# Designing a minibinder against pseudouridine synthase

The target is a pseudouridine synthase, with this sequence: MNSKTPDGDRIAKVIARAGVASRREAERMIEAGRVSVNGKVIDRAALNVTEKDAVTVDGKPLDAPEPPRLWLYHKPTGLVTTTKDEQGRPTIFDDLPEEMPRVLSVGRLDINSEGLLLLTNDGGVKRKLELPSTGWMRRYRVRVKGRPKDETFEPLRKGLDLDGEKFQPMTVTLDRQQGANAWVTVSIREGKNREVRRAMEAVGLSVNRLIRVSYGPFQLGQLKPGEVEEVRPRVMREQLGLKEDRPGKSGKGEAKPVPQRTRRPKRR

The starting design is a 73-residue minibinder: QYSDKEIKDLTKEKVEEKLNSNYSNSKLKKVKAKVKYNKRRKKYRVRAKVKFKFDDDDDDDPEETVFYFFIDD

Predicted complex (target, then binder):
């Protein structure tokens, strides 16, 4: 028995934190005799455990928390960002390499948008990257139908009221005109619903293709559609401002490499 | 289960459908697809590398994308 104040966390919370079940499900597992602590099956959820306790669920030890990891992913068009689609449409998770661990998306891209989507195994990293107060810059390359001139974009640079919604000023550059179509680069610090698409439409342009090329300090680079690349942990920590002592995980330097598709050939 | 020719034809048809829904006013130029059959689920998984051009472009190389989709057996 420990001190007069309880040490550790409730067993159901520990099981839920390990990703095995919800707290409610974990409580049902305990009552059903599926959980053991230090080799002894427990039948009461009113138990605290520490790191020193050996917890098993259905005879399997709980995994230690993994260190945070972050990936760049070039999302192809036509994939839903959600984990489950009731209509049976392909999701981004159908496209990921089989060797990829379970991951969460950082935010989302519209089904018909493409480009940089960040993926992580860590809910804290996801929340930090999604936090609106950080004001992360997003940059897009937009293929539009139309013949804009530089002054076409001036309302977007000033900040436009659209449908009762105030858009923040955007950075907009006309990159290249190609017949009846053009490439435009747009940078924004907010993520209003379909904001870039709505902005282009407001200045008389139709969006043919929308590619997110950066999110904060993270760049799409040379990643081809469907490819993933892991951000080196040191780089991730520096870019996110994380200080990390080695976690309590006892991995002997065994890094599980995530197989990546071959590097893109150089475009000529 | 489809023959190789049938799956190739179905793949091209599906790619053209995807092109129309994702990149309107465009023409297909080239398809290079990898197809894997899953016997348990009776589905083909297709990853298609696609080259295409938008109508009214005047001198550019084709643009490229990838479509990922299923074909039911």
């Amino acid at each position: 028995m420990n001190s007069k104040t309880p040490d550790g966390d409730r067993i159901a919370k520990v099981i839920a934190r390990a990703g095995v079940a919800s707290r409610r499900e974990a409580e049902r597992m305990i009552e059903a005799g599926r959980v053991s602590v230090n080799g002894k099956v427990i039948d009461r959820a009113a138990l605290n455990v520490t790191e020193k306790d050996a917890v098993t669920v259905d005879g399997k030890p709980l995994d230690a928390p993994e260190p945070p990891r972050l990936w760049l992913y070039h999302k192809p068009t036509g994939l839903v960002t959600t984990t489950k689609d009731e209509q049976g449409r392909p999701t981004i998770f159908d496209d990921l390499p089989e060797e990829m661990p379970r991951v969460l998306s950082v935010g989302r891209l519209d089904i018909n948008s493409e480009g940089l989507l960040l993926l992580t195994n860590d809910g804290g990293v996801k929340r930090k990257l999604e936090l609106p107060s950080t004001g992360w810059m997003r940059r897009y390359r937009v293929r539009v139908k139309g013949r804009p001139k530089d002054e076409t974009f001036e309302p977007l640079r000033k900040g436009l009221d659209l449908d009762g919604e105030k858009f923040q000023p955007m950075t907009v550059t006309l990159d290249r005109q190609q017949g009846a179509n053009a490439w435009v680069t747009v940078s924004i610090r907010e993520g209003k619903n379909r904001e870039v698409r709505r902005a282009m439409e407001a200045v008389g342009l139709s969006v043919n293709r929308l590619i997110r090329v950066s999110y904060g300090p993270f760049q799409l680079g040379q990643l081809k559609p469907g490819e993933v690349e892991e951000v080196r942990p040191r780089v991730m920590r520096e870019q996110l401002g994380l200080k990390e002592d080695r976690p309590g995980k006892s991995g002997k330097g065994e890094a599980k490499p995530v197989p990546q598709r071959t590097r893109r050939p150089k475009r000529r | 289960q489809y023959s190789d020719k049938e799956i190739k034809d179905l793949t091209k048809e599906k790619v053209e459908e995807k092109l129309n829904s994702n990149y309107s006013n465009s023409k297909l130029k080239k398809v290079k697809a990898k197809v894997k059959y899953n016997k348990r689920r009776k589905k083909y998984r297709v990853r298609a590398k696609v080259k295409f051009k938008f109508d009214d472009d005047d001198d550019d190389d084709p643009e490229e994308t990838v479509f990922y989709f299923f074909i039911d057996d």

The site combines loops around target Thr77, Pro90 and Pro225, a helix bearing Asp94 and Asp95, and a basic strand surface carrying Arg143, Lys145 and Arg209. All structures and binding outcomes here are computed predictions, and none comes from an assay.

Substitutions are always in the binder. Each design is made from, and compared with, the incumbent, meaning the best design so far.

## What do Arg47Lys and Phe67Tyr do to the starting design?

They are predicted to impair binding. On the binder's second strand, Arg47 hydrogen-bonds to the backbone of target Pro225, whereas lysine forms a salt bridge with target Asp95. Tyr67 rests on target Thr77 as phenylalanine did, but binder Asn22 and Tyr23 lose hold of that threonine. The new charge pair apparently cannot cover these losses.

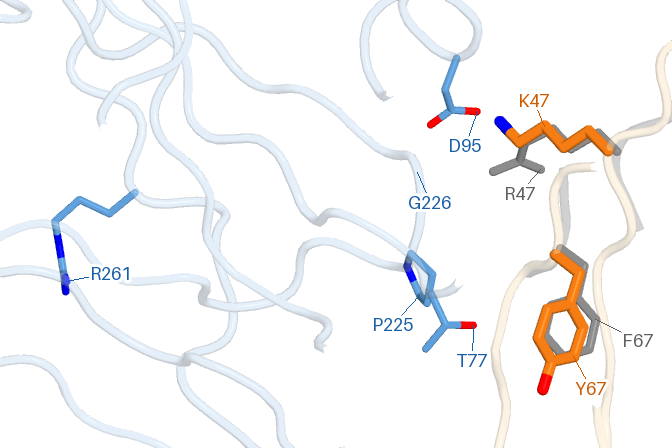
Arg47Lys and Phe67Tyr near target Thr77, Asp95, Pro225 and Gly226, with old side chains in gray, new ones in orange and target residues in blue. These views use one predicted model apiece and draw its polar contacts as dashes; the text goes by what most predictions agree on, which may be fewer bonds.

## How does a design with Tyr23Leu and Asp56Glu fare?

Predicted affinity falls. Both positions lie in binder loops. Leu23 still lies against target Thr77 and Arg209, but has no hydroxyl to bond with target Glu114. The longer Glu56 keeps its backbone bond to target Ala180 yet loses the salt bridge to Lys145. Either missing polar contact could be responsible.

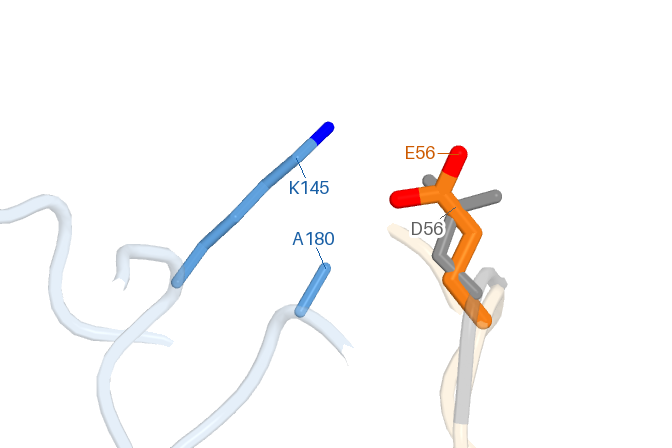
Asp56Glu beside target Lys145 and Ala180.

## What follows from Phe52Asp and Phe70Glu?

Binding is predicted to suffer. Binder Phe52 only grazes target Arg209, and aspartate turns this into a salt bridge. Glu70 stays against target Pro90, though a carboxylate is a poorer partner for a proline ring than an aromatic group. The binder shifts, and its Asn22 and Tyr23 leave target Thr77, which may outweigh the added salt bridge.

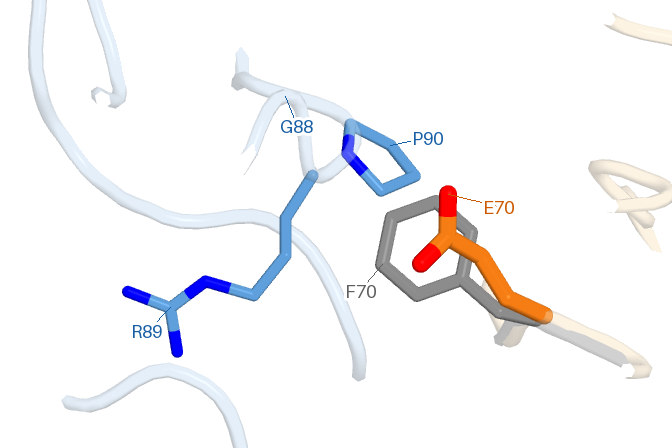
Phe70Glu near target Gly88, Arg89 and Pro90, with the old binder laid onto the new pose.

## Do Tyr23Phe and Asp58Glu change predicted binding?

Yes, they are predicted to impair it. Phe23, like leucine, preserves packing but cannot hydrogen-bond to target Glu114. Binder Asp58 fits against the target loop at Gln178 and Gly179, bonding to the glycine backbone, while glutamate finds no stable contact. Binder Glu63 also loses its salt bridge to target Arg143. Side-chain length seems to matter in the binder's acidic loop.

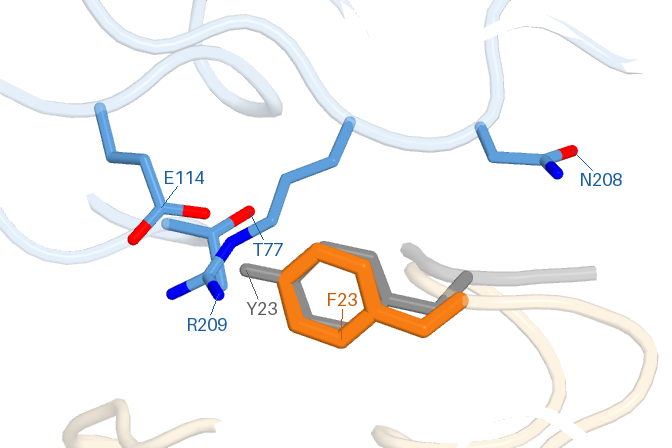
Tyr23Phe among target Thr77, Glu114, Asn208 and Arg209.

## Where do Asp55Ser and Phe67Ala take the design?

They lower predicted affinity. The backbone of binder Asp55 bonds to target Asn181, which Ser55 scarcely reaches, and Ala67 is too small to cover target Thr77 as the ring did. The pose moves, and binder Asp57 loses its salt bridge to target Arg143. Two separate parts of the interface loosen, so neither substitution can be blamed alone.

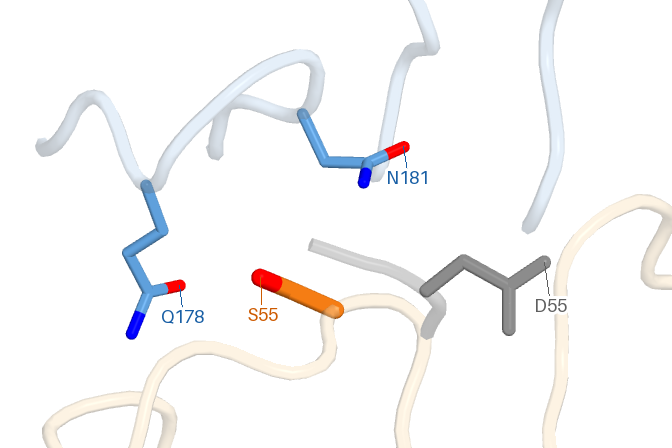
Asp55Ser near target Gln178 and Asn181, with the old binder laid onto the new pose.

## What is the effect of Asn22Phe and Lys34Glu?

The pair is predicted to improve binding, and this design becomes the incumbent. On the binder's helix, Asn22 touches only target Thr77, to which it hydrogen-bonds. Phenylalanine gives up the bond but spreads across target Thr77, Gly78, Ile111 and Asn112. Position 34 has no stable contact before or after, so the broader packing is the likelier cause.

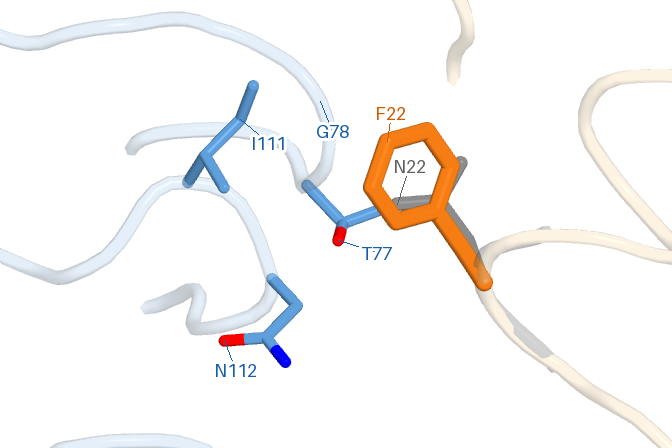
Asn22Phe against target Thr77, Gly78, Ile111 and Asn112.

## How do Glu64Tyr and Phe69His compare with the incumbent?

Predicted affinity holds about level, and the incumbent stays. Position 64, on the binder's third strand, bonds to target Arg209 through its backbone, which tyrosine can do equally well. His69 gives up only a glancing contact with target Pro90. Elsewhere, binder Arg40 gains a salt bridge to target Asp94 as binder Tyr68 leaves that residue, perhaps an even trade.

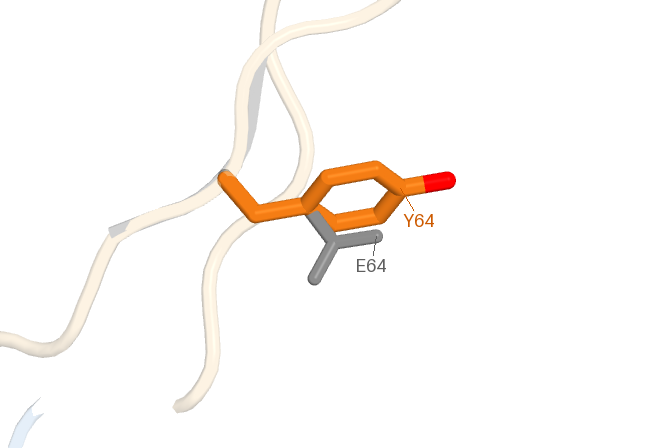
Glu64Tyr, with no target residue close enough to be drawn.

## What happens with Phe22Val and Ser24Ala?

Predicted affinity drops. Val22 reaches only target Thr77, abandoning Gly78, Ile111 and Asn112, while binder position 24 has no lasting contact as either residue. This suggests that position 22 needs size as well as nonpolar character.

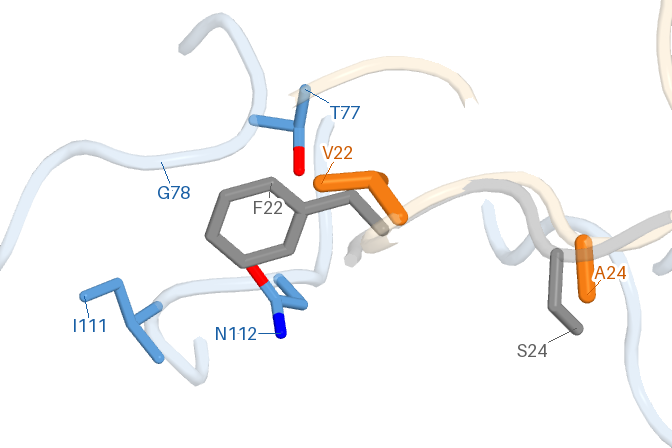
Phe22Val and Ser24Ala near target Thr77, Gly78, Ile111 and Asn112.

## What comes of Tyr2Phe and Phe22Asn?

The combination is predicted to impair binding. Asn22 recovers its hydrogen bond to target Thr77 but surrenders the wider patch. Binder position 2 makes no stable contact either way, so this near reversal strengthens the inference that the ring is worth more than the bond.

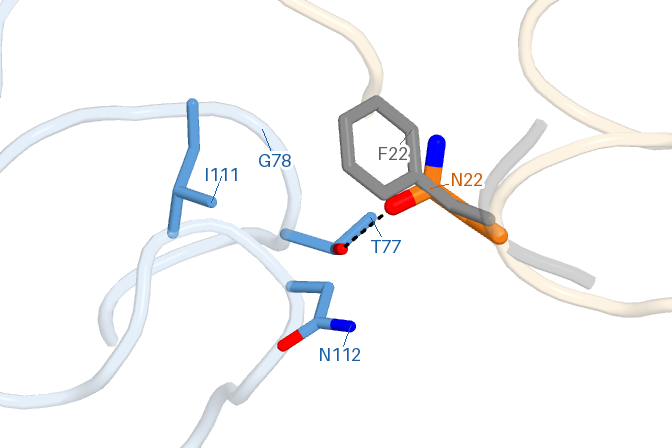
Phe22Asn beside target Thr77, Gly78, Ile111 and Asn112.

## How does the design respond to Asp57Asn and Phe67Ala?

Its predicted affinity declines. Asparagine resembles aspartate in shape but lacks the charge, and the salt bridge from binder position 57 to target Arg143 disappears. Ala67 leaves target Thr77, and the binder's loop loses backbone bonds to target Ala180 and Asn181. A new salt bridge between binder Asp60 and target Arg176 does not appear to compensate.

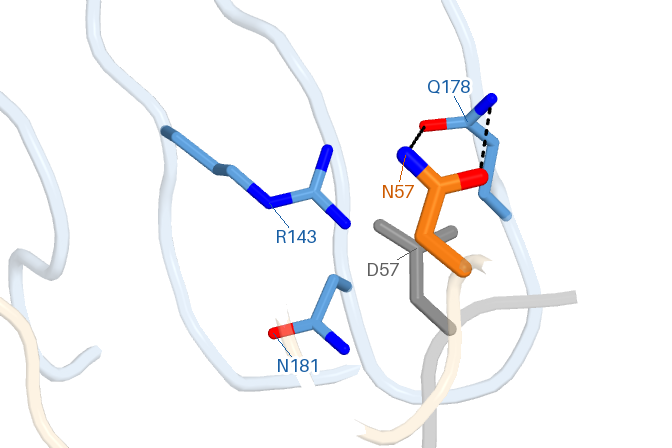
Asp57Asn near target Arg143, Gln178 and Asn181.

## What do Phe22Arg and Phe70His bring?

Weaker binding is predicted. Arg22 hydrogen-bonds to target Thr77 and reaches Asn112, but misses Gly78 and Ile111, so length seems no replacement for a flat nonpolar ring. The smaller, more polar His70 loses contact with target Pro90. Both changes plausibly cost packing.

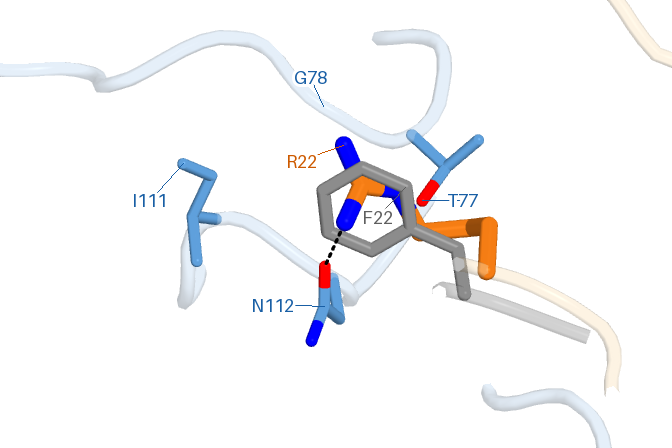
Phe22Arg beside target Thr77, Gly78, Ile111 and Asn112.

## Is predicted affinity altered by Arg45His and Phe54Thr?

Yes, it falls. Both positions are on the binder's second strand. His45 loses only a faint contact with target Asp94. Phe54 lies across target Arg143 and Asn208, whereas threonine packs against and hydrogen-bonds to the arginine alone. The adjoining binder loop also loses backbone bonds to target Ala180 and Asn181, suggesting that the ring helps seat it.

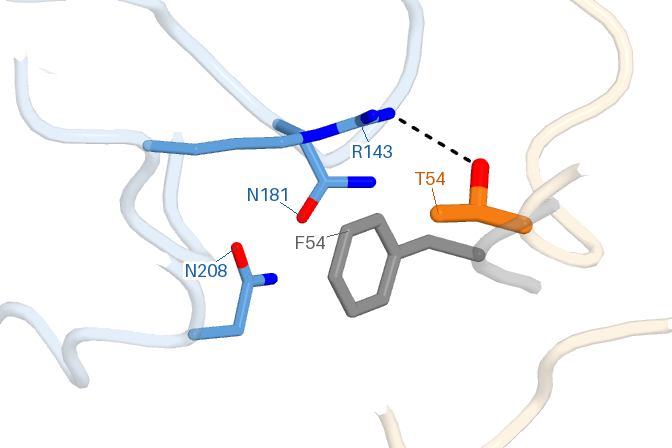
Phe54Thr near target Arg143, Asn181 and Asn208.

## What results from Ser3Thr and Arg45Ser?

Predicted affinity rises, making this design the incumbent. Neither new residue has a stable target contact, and Arg45 only brushed target Asp94. However, binder Arg41 now lies against Asp94, forms a salt bridge with it and bonds to the backbone of target Arg89, while binder Asp59 loses its salt bridge to target Arg176. Serine may leave Arg41 more room, though neither substitution is tested alone.

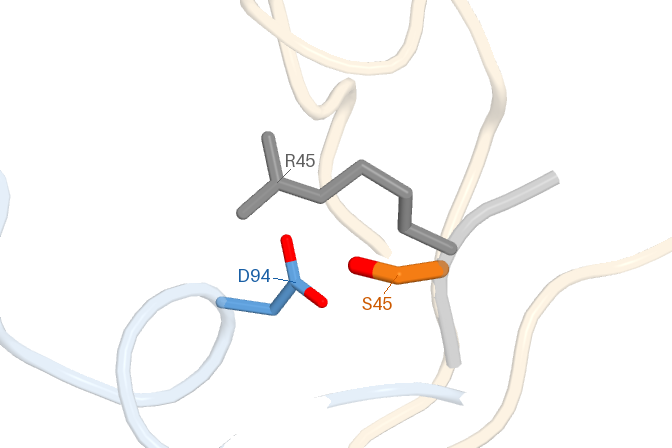
Arg45Ser near target Asp94.

## What difference do Phe54Trp and Glu64Asn make?

Predicted binding is essentially unchanged, so the incumbent remains. Trp54 covers target Arg143 and Asn208 as phenylalanine does, and Asn64 keeps the backbone bond to target Arg209. Position 54 seems to accept a larger ring, and position 64 again tolerates a different side chain.

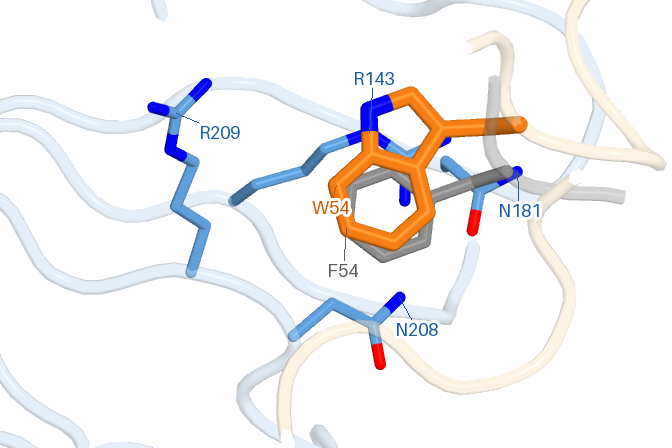
Phe54Trp among target Arg143, Asn181, Asn208 and Arg209.

## How do Ser45Lys and Phe54Trp perform together?

They are predicted to impair binding. Trp54 extends its packing to target Arg209, but Lys45 finds no partner. Binder Arg41 loses its bond to target Arg89 and its packing on Asp94, and binder Phe22 slips off target Ile111. Since tryptophan is tolerated alongside Asn64, suspicion falls on lysine, whose length and charge may disturb Arg41.

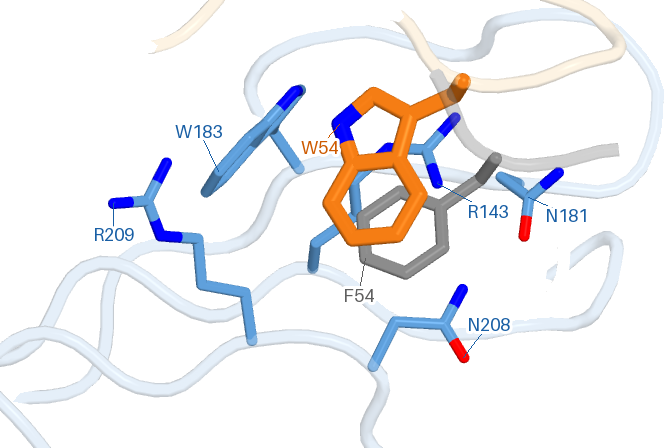
Phe54Trp near target Arg143, Trp183, Asn208 and Arg209.

## What is the outcome of Lys12Val and Asp61Glu?

Predicted affinity stays about the same, and neither substitution is kept. Position 12 in the binder's helix and position 61 in its acidic loop make no stable target contact before or after, which probably explains the indifference.

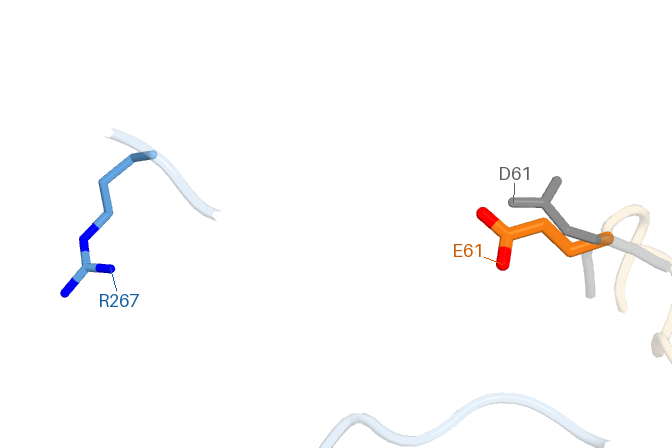
Asp61Glu near target Arg267.

## The best design

The best design carries Ser3Thr, Asn22Phe, Lys34Glu and Arg45Ser. It is predicted to bind better than the start, with a confidently modelled interface.

Its sequence is: QYTDKEIKDLTKEKVEEKLNSFYSNSKLKKVKAEVKYNKRRKKYSVRAKVKFKFDDDDDDDPEETVFYFFIDD

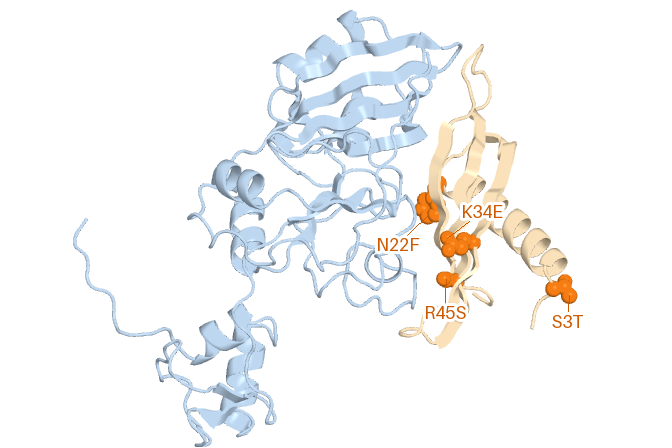
The final complex, with the target in pale blue, the binder in pale orange and side chains that differ from the start as orange spheres.

## What this target wants from a binder

The predictions favor aromatic cover around target Thr77. The best-supported choice is phenylalanine at binder position 22, reaching target Ile111 and Asn112. Beside it, they favor Phe67 and Tyr23, whose hydroxyl bonds to target Glu114.

On the target's basic surface, they favor a large ring at binder position 54 and carboxylates at Asp57 and Glu63, paired with target Arg143 and, for Glu63, Arg209. Aspartates at binder positions 55, 56 and 58 suit the target segment from Gln178 to Asn181.

Around target Asp94 and Asp95, the modelled interface uses binder Arg40, Arg41 and Arg47, with a small serine at position 45. Binder Tyr68 and Phe70 cover target Pro90. Binder positions 12, 61, 64 and 69 appear tolerant.

The predictions argue against trading interface rings for small or polar side chains, lengthening or neutralizing the contacting aspartates, and placing lysine at position 45, although each inference rests on paired substitutions. A new salt bridge or hydrogen bond is not enough to raise predicted affinity when established contacts are lost along with it.